# Fitting a helical minibinder to a DUF6922 protein

A tryptophan sat near the start of a helix in the target, a DUF6922 domain-containing protein from the Patescibacteria group, offering both a broad ring for packing and a hydrogen-bond donor. A 93-residue minibinder faced it and the surrounding surface with helices 3 and 4. All complexes were modelled and all binding outcomes predicted from them, with nothing measured.

Target sequence: MSRQKSLPTKLPREFHRFFWDVEASQVNPSKLPYYVVNRLLDKGNLDAARWVLSSFPKETIVETFRKVKDFSPWNGVFWANYLEIPRKEVRCLDPSYLTMRRKLWQY

Starting binder sequence: MTLLERQKKASYEFLDELIEEYPKNKKIQKVSKLLMKAFAKVDDESFHQFFVALKIVKDPVKEGKMTEEQIVSHLKAVLEAVEFQMAHKKANQ

Computed backbone of the complex, before any changes:
């Protein structure tokens, strides 16, 4: 599937709505790959997930889970298994983060 | 039909298709049935993310890129994510 070339330099317009906190038209995935992958896999829809898988090297997606802790933990579980990432390397599954997130989910 | 109802229907149809297409693979049968049961328990607000996960698994299955062992592994990835969320919600009650 992955035809690895250069990283995308523009965020497709259909995904701009998932970047509510910034000017989405200025987001350059090649400069901010982990940010883009995190937002689209955690907050995006099916088309966004498909675009990430087709547009980013697997290694970049895996590294996102190793570096970024702000993922829903169940997304972390799924993607860790699907991409074969050891769970100990997945930041959103760190025990301290899970403890803090559990307090937020009580609502 | 609402979006949620379409997502649920599509999810169950795919799992039923796997059950029908692999009648001799007990592992696919078991994990597909477990996932159908788990999906029935997922609240509406959470269902979309697990639908996305299941469809991500479905893509390579439809492309003929997966062995039966890989199908089991990927379905288990979805099942474990659902079970993780359900266990988390229980711990908060």
């Amino acid at each position: 599937m992955s035809r690895q070339k250069s990283l995308p330099t523009k965020l497709p317009r259909e995904f701009h709505r998932f970047f509510w906190d910034v000017e989405a038209s200025q987001v350059n995935p090649s400069k901010l790959p982990y940010y883009v992958v995190n937002r689209l896999l955690d907050k995006g829809n099916l088309d966004a997930a498909r675009w990430v898988l087709s547009s980013f090297p697997k290694e970049t997606i895996v590294e996102t889970f190793r570096k970024v802790k702000d993922f829903s933990p169940w997304n972390g579980v799924f993607w860790a298994n699907y991409l074969e990432i050891p769970r100990k390397e997945v930041r959103c599954l760190d025990p301290s983060y899970l403890t803090m997130r559990r307090k937020l989910w009580q609502y | 039909m609402t979006l949620l109802e379409r997502q649920k229907k599509a999810s169950y149809e795919f799992l039923d298709e796997l059950i029908e297409e692999y009648p001799k693979n007990k592992k696919i049968q078991k994990v597909s049935k477990l996932l159908m049961k788990a999906f029935a328990k997922v609240d509406d607000e959470s269902f979309h993310q697990f639908f996305v996960a299941l469809k991500i698994v479905k893509d390579p299955v439809k492309e003929g890129k997966m062995t039966e062992e890989q199908i089991v592994s990927h379905l288990k990835a979805v099942l474990e994510a659902v079970e993780f969320q359900m266990a988390h919600k229980k711990a908060n009650q």

At the outset, binder helix 3 lay against target L46, W74 and F78, while helix 4 ran past target Y82, N81, F78 and W74. Each trial altered the working design, the best variant so far.

## Trial 1: Q49N and H88Q

For predicted binding, Q49N with H88Q was beneficial. On helix 3, the shorter amide at position 49 still touched target W74 but lost its hydrogen bond to it. On helix 4, position 88 exchanged packing and a hydrogen bond with target R102 for contact with target Y107. These contacts did not explain the gain. Both changes were kept.

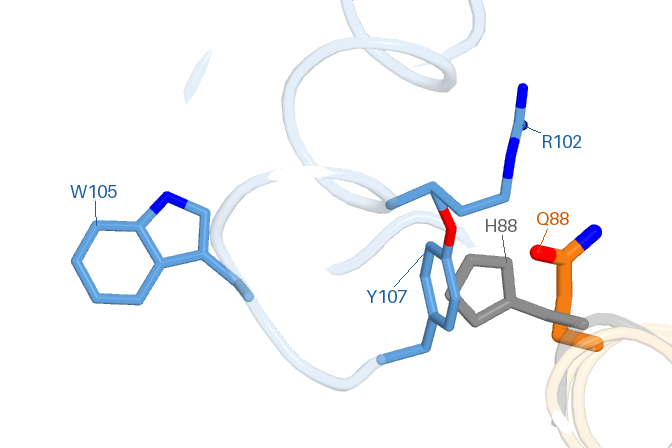
H88Q near target R102, W105 and Y107, with the old side chain gray, the new one orange and target residues blue. Here and below, any dashes link polar atoms that lie close in one sampled model; the description keeps to bonds found in a majority of the models.

## Trial 2: F84L

The F84L variant's predicted affinity probably rose above that of the working design. On helix 4, phenylalanine had rested against target P73, W74 and V77, whereas leucine met P73 and Y97. The binder shifted, bringing its F51 against target L46 and its H48 and V52 against target N45, though some other contacts were lost. The smaller side chain may have let the helices settle better. F84L was carried forward.

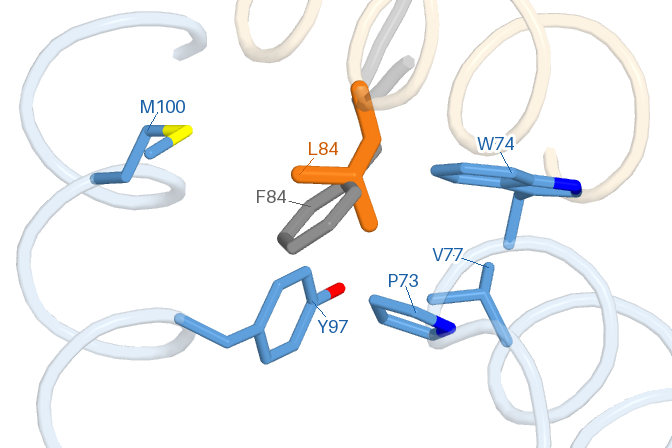
F84L with target P73, W74, V77, Y97 and M100, the old binder overlaid on the new pose.

## Trial 3: V52T, Q85A and Q88Y

With V52T, Q85A and Q88Y, the binder was predicted to bind about as before. Threonine, shaped much like valine, kept helix 3 against target L46 and hydrogen-bonded to its backbone, but left target N45. On helix 4, A85 still touched target W74, and Y88 met W74 and W105. The working design stood.

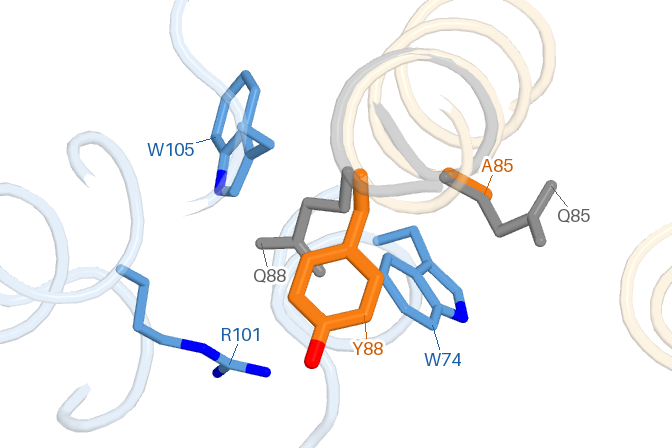
Q88Y and Q85A with target W74, R101 and W105, the old binder overlaid on the new pose.

## Trial 4: H48S and F50V

For modelled binding, H48S with F50V was neutral. Shrinking these helix 3 residues removed position 48's contact with target N45 and left position 50 only grazing target W74. Binder N49, A53 and V78 gained contact with W74, perhaps compensating. Neither change was kept.

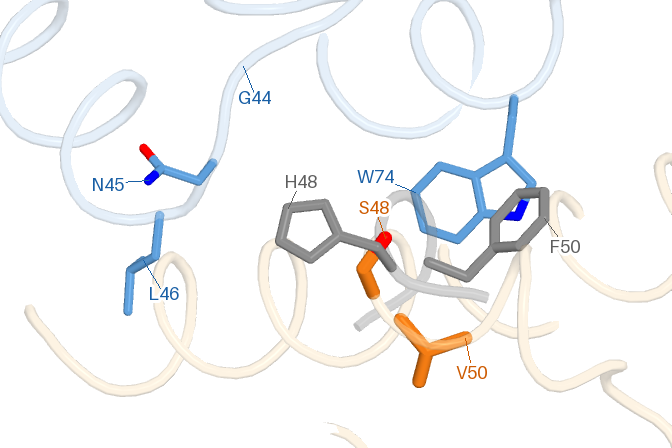
H48S and F50V with target G44, N45, L46 and W74.

## Trial 5: I56F, Q70K and H74L

With I56F, Q70K and H74L, computed affinity probably sank below the working design's. On helix 3, I56 had nestled among target L46, A49, L53, F78, W79 and Y82; phenylalanine lost L53 and reached R50, suggesting a poorer fit to this hydrophobic pocket. On helix 4, L74 could not replace histidine's hydrogen bond to target N81, while K70 gained a salt bridge to target E84. No single cause was isolated, and all were dropped.

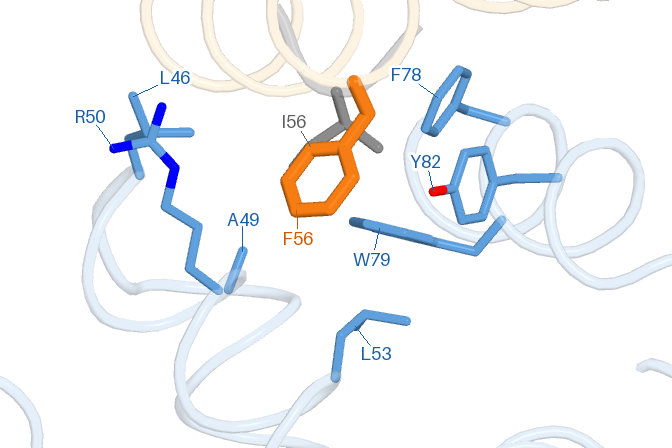
I56F among target L46, A49, R50, L53, F78, W79 and Y82.

## Trial 6: V52Q and L79M

Carrying V52Q and L79M, the binder was expected to bind far less readily. Q52 still touched target N45 and L46, but neighbouring binder residues H48, F51 and I56 each lost contact with part of that region. A longer, polar side chain may have unsettled helix 3. On helix 4, position 79 also lost its contact with target W105, so either change could have mattered. Both were discarded.

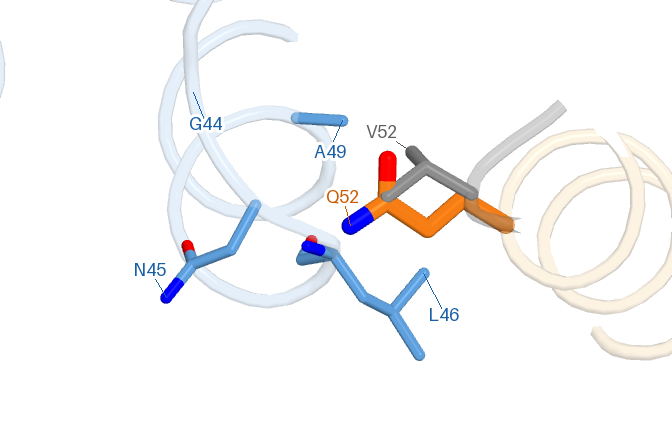
V52Q with target G44, N45, L46 and A49.

## Trial 7: V57A and D59N

V57A with D59N was neutral for predicted binding. On helix 3, alanine no longer reached target F78, and uncharged asparagine gave up the salt bridge to target R50. Those contacts apparently mattered little, or were offset by new packing from binder I56 and H74. The working design was unchanged.

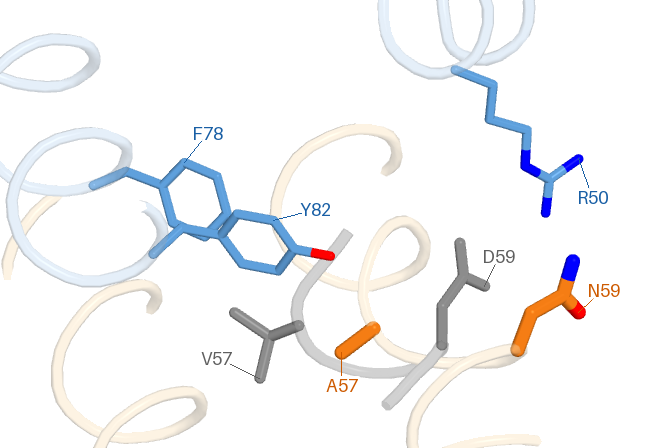
D59N and V57A with target R50, F78 and Y82.

## Trial 8: S73N

The S73N variant's modelled affinity probably fell below the working design's. Serine on helix 4 had made both backbone and side-chain hydrogen bonds to target N81, which asparagine merely brushed. Binder I56 also lost contact with target F78 and W79, although binder N49 gained hydrogen bonds elsewhere. Serine's short reach seemed to suit the spacing here, and it was retained.

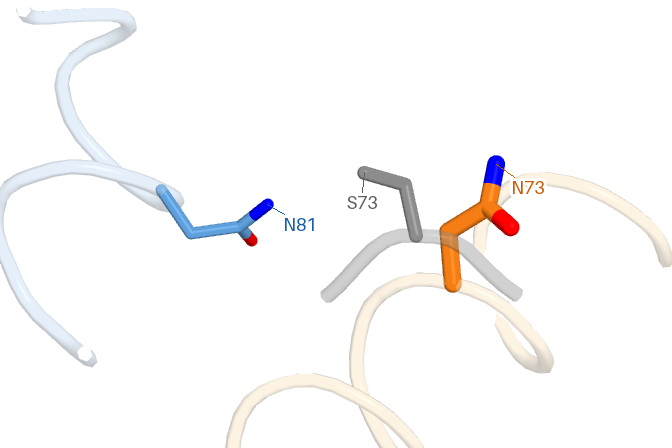
S73N beside target N81.

## Trial 9: L84I and Q88Y

After L84I and Q88Y, the binder was expected to bind much as before. Isoleucine kept contact with target Y97 and traded P73 for V77, while tyrosine leaned on target P73 and W74, which glutamine had only skimmed. Position 84 seemed to accept either aliphatic shape. Neither change was adopted.

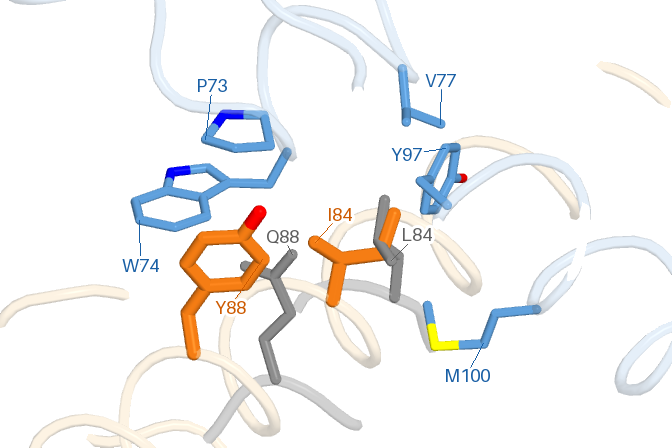
L84I and Q88Y with target P73, W74, V77, Y97 and M100.

## Trial 10: V52Y, A87Y and Q88F

Together, V52Y, A87Y and Q88F were severely detrimental to predicted binding. The binder could not be placed reliably, so its new contacts were unknown. Previously V52 had sat against target N45 and L46, whereas binder positions 87 and 88 had made little or no contact. Crowding at 52 was therefore plausible but unproven. All were rejected.

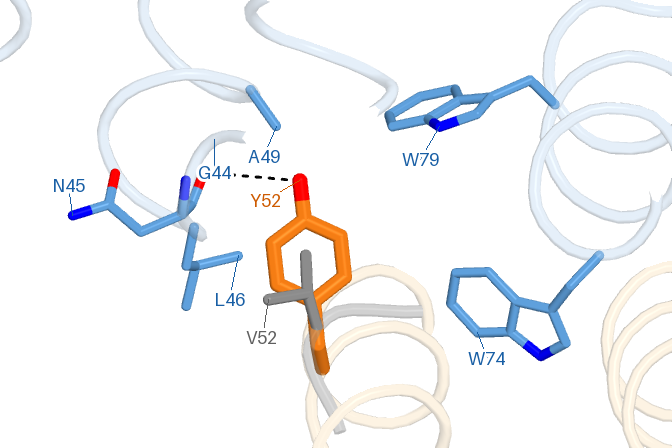
V52Y with target G44, N45, L46, A49, W74 and W79.

## Trial 11: N49S, K55M and H74N

With N49S, K55M and H74N, predicted affinity probably climbed above the working design's. Position 49 remained only loosely near target W74 and N75. Methionine kept lysine's contact with target L46 while removing a positive charge that, in the starting design, had lain near target R50. Binder N74 preserved the hydrogen bond to target N81 but left Y82. Reduced repulsion may have helped, though no change was tested alone. All three entered the working design.

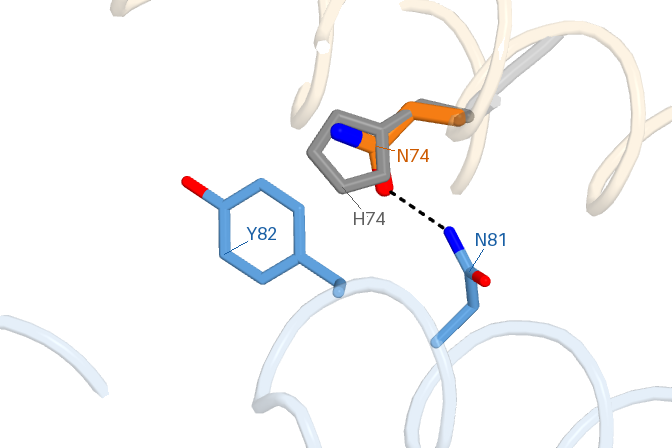
H74N with target N81 and Y82.

## Trial 12: P60R

Bearing P60R, the binder was predicted to bind about as readily as before. Arginine reached from helix 3 to lie against target Y82, which proline had scarcely met. The added contact brought no evident benefit, and proline stayed.

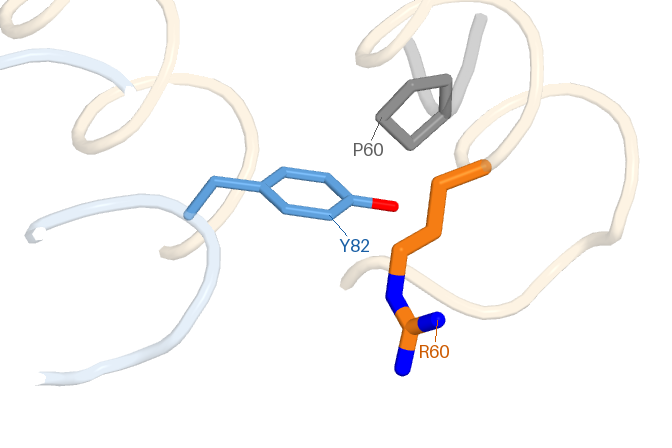
P60R beside target Y82.

## Trial 13: Q85G and N92Q

For computed binding, Q85G with N92Q was neutral. Glycine surrendered most of the contact with target W74, and neither amide at binder position 92 engaged the target steadily. These helix 4 side chains appeared to contribute little. Neither change was kept.

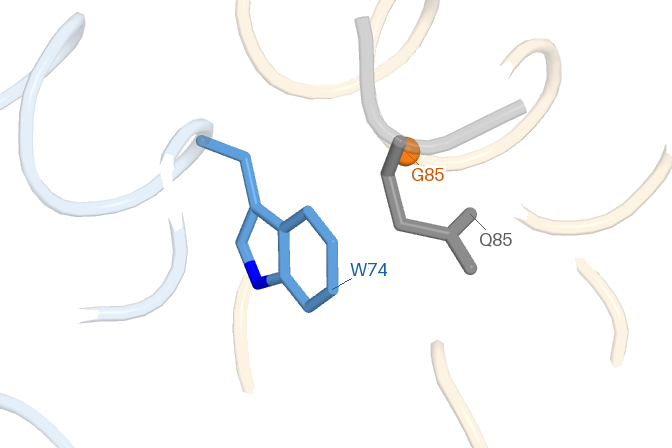
Q85G beside target W74.

## Trial 14: A53I and Q88Y

With A53I and Q88Y, predicted affinity probably stayed level. Isoleucine on helix 3 met target F78 as alanine had, and tyrosine added target W105 to position 88's contact with W74. The extra bulk seemed tolerated but unrewarded, and the working design stood.

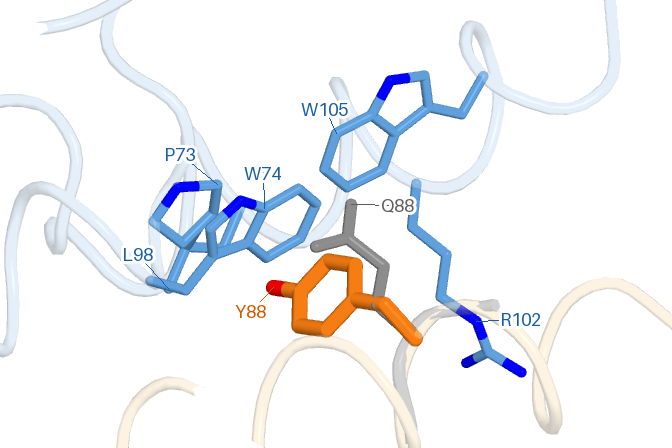
Q88Y with target P73, W74, L98, R102 and W105, the old binder overlaid on the new pose.

## Trial 15: V78I and E83W

Given V78I and E83W, the binder was expected to bind roughly as before. On helix 4, isoleucine preserved valine's hydrophobic contact with target F78. Binder E83 had only grazed target L104, and tryptophan found no steady partner. Neither change was carried forward.

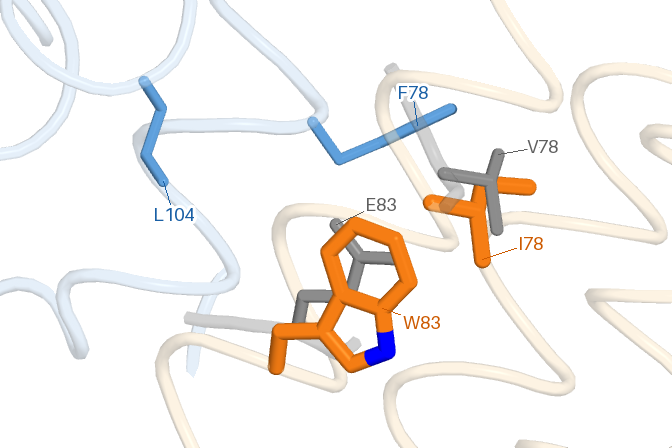
V78I and E83W with target F78 and L104.

## Trial 16: A53Y, V57Y and E83D

For predicted binding, A53Y, V57Y and E83D were jointly detrimental. Both tyrosines still met target F78; Y53 added W74 and hydrogen bonds to N75, and Y57 added Y82. Binder D83 rested against target L104. However, binder M55 lost target L46, and binder I56 lost target A49 and W79, suggesting that the rings propped helix 3 away from the pocket. The changes were dropped.

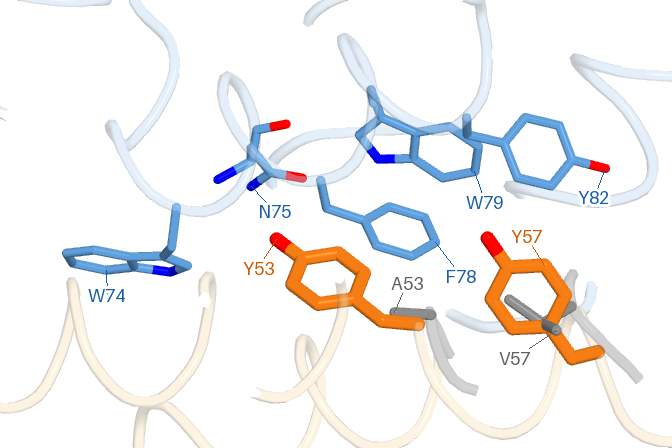
A53Y and V57Y with target W74, N75, F78, W79 and Y82.

## What the target favored

The best design came from trial 11 and carried Q49S, K55M, H74N, F84L and H88Q relative to the start. Its predicted binding was far better than the starting binder's, and its interface was modelled with confidence.

Final binder sequence: MTLLERQKKASYEFLDELIEEYPKNKKIQKVSKLLMKAFAKVDDESFHSFFVALMIVKDPVKEGKMTEEQIVSNLKAVLEAVELQMAQKKANQ

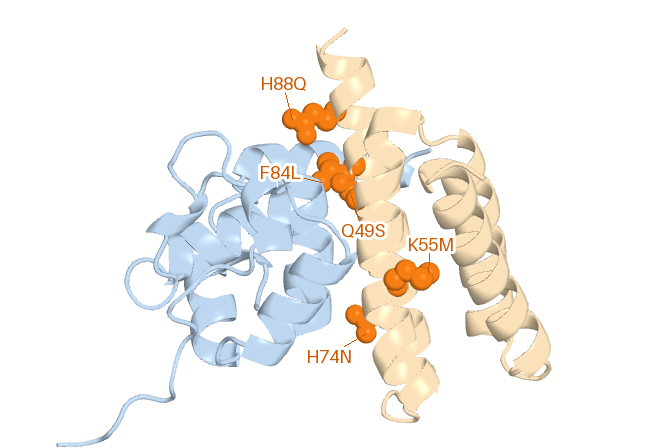
The final complex, with the target pale blue, the binder pale orange and side chains that differ from the start as orange spheres.

On binder helix 3, the predictions favored moderately sized hydrophobic residues: isoleucine at 56 in the pocket lined by target L46, F78 and W79, a small branched residue at 52, and, less certainly, methionine at 55. On helix 4, they favored serine at 73 and a hydrogen-bonding residue at 74, both facing target N81, with valine or isoleucine at 78 and leucine over phenylalanine at 84. Binder E80, never varied, formed salt bridges with target R87 and R101.

The predictions disfavored asparagine at binder position 73, and combinations containing glutamine or tyrosine at 52, phenylalanine at 56, or tyrosines at both 53 and 57. Extra contacts from positions 60 and 88 earned no clear gain. Overall, they favored a close fit at the target's hydrophobic pocket and N81 over added bulk.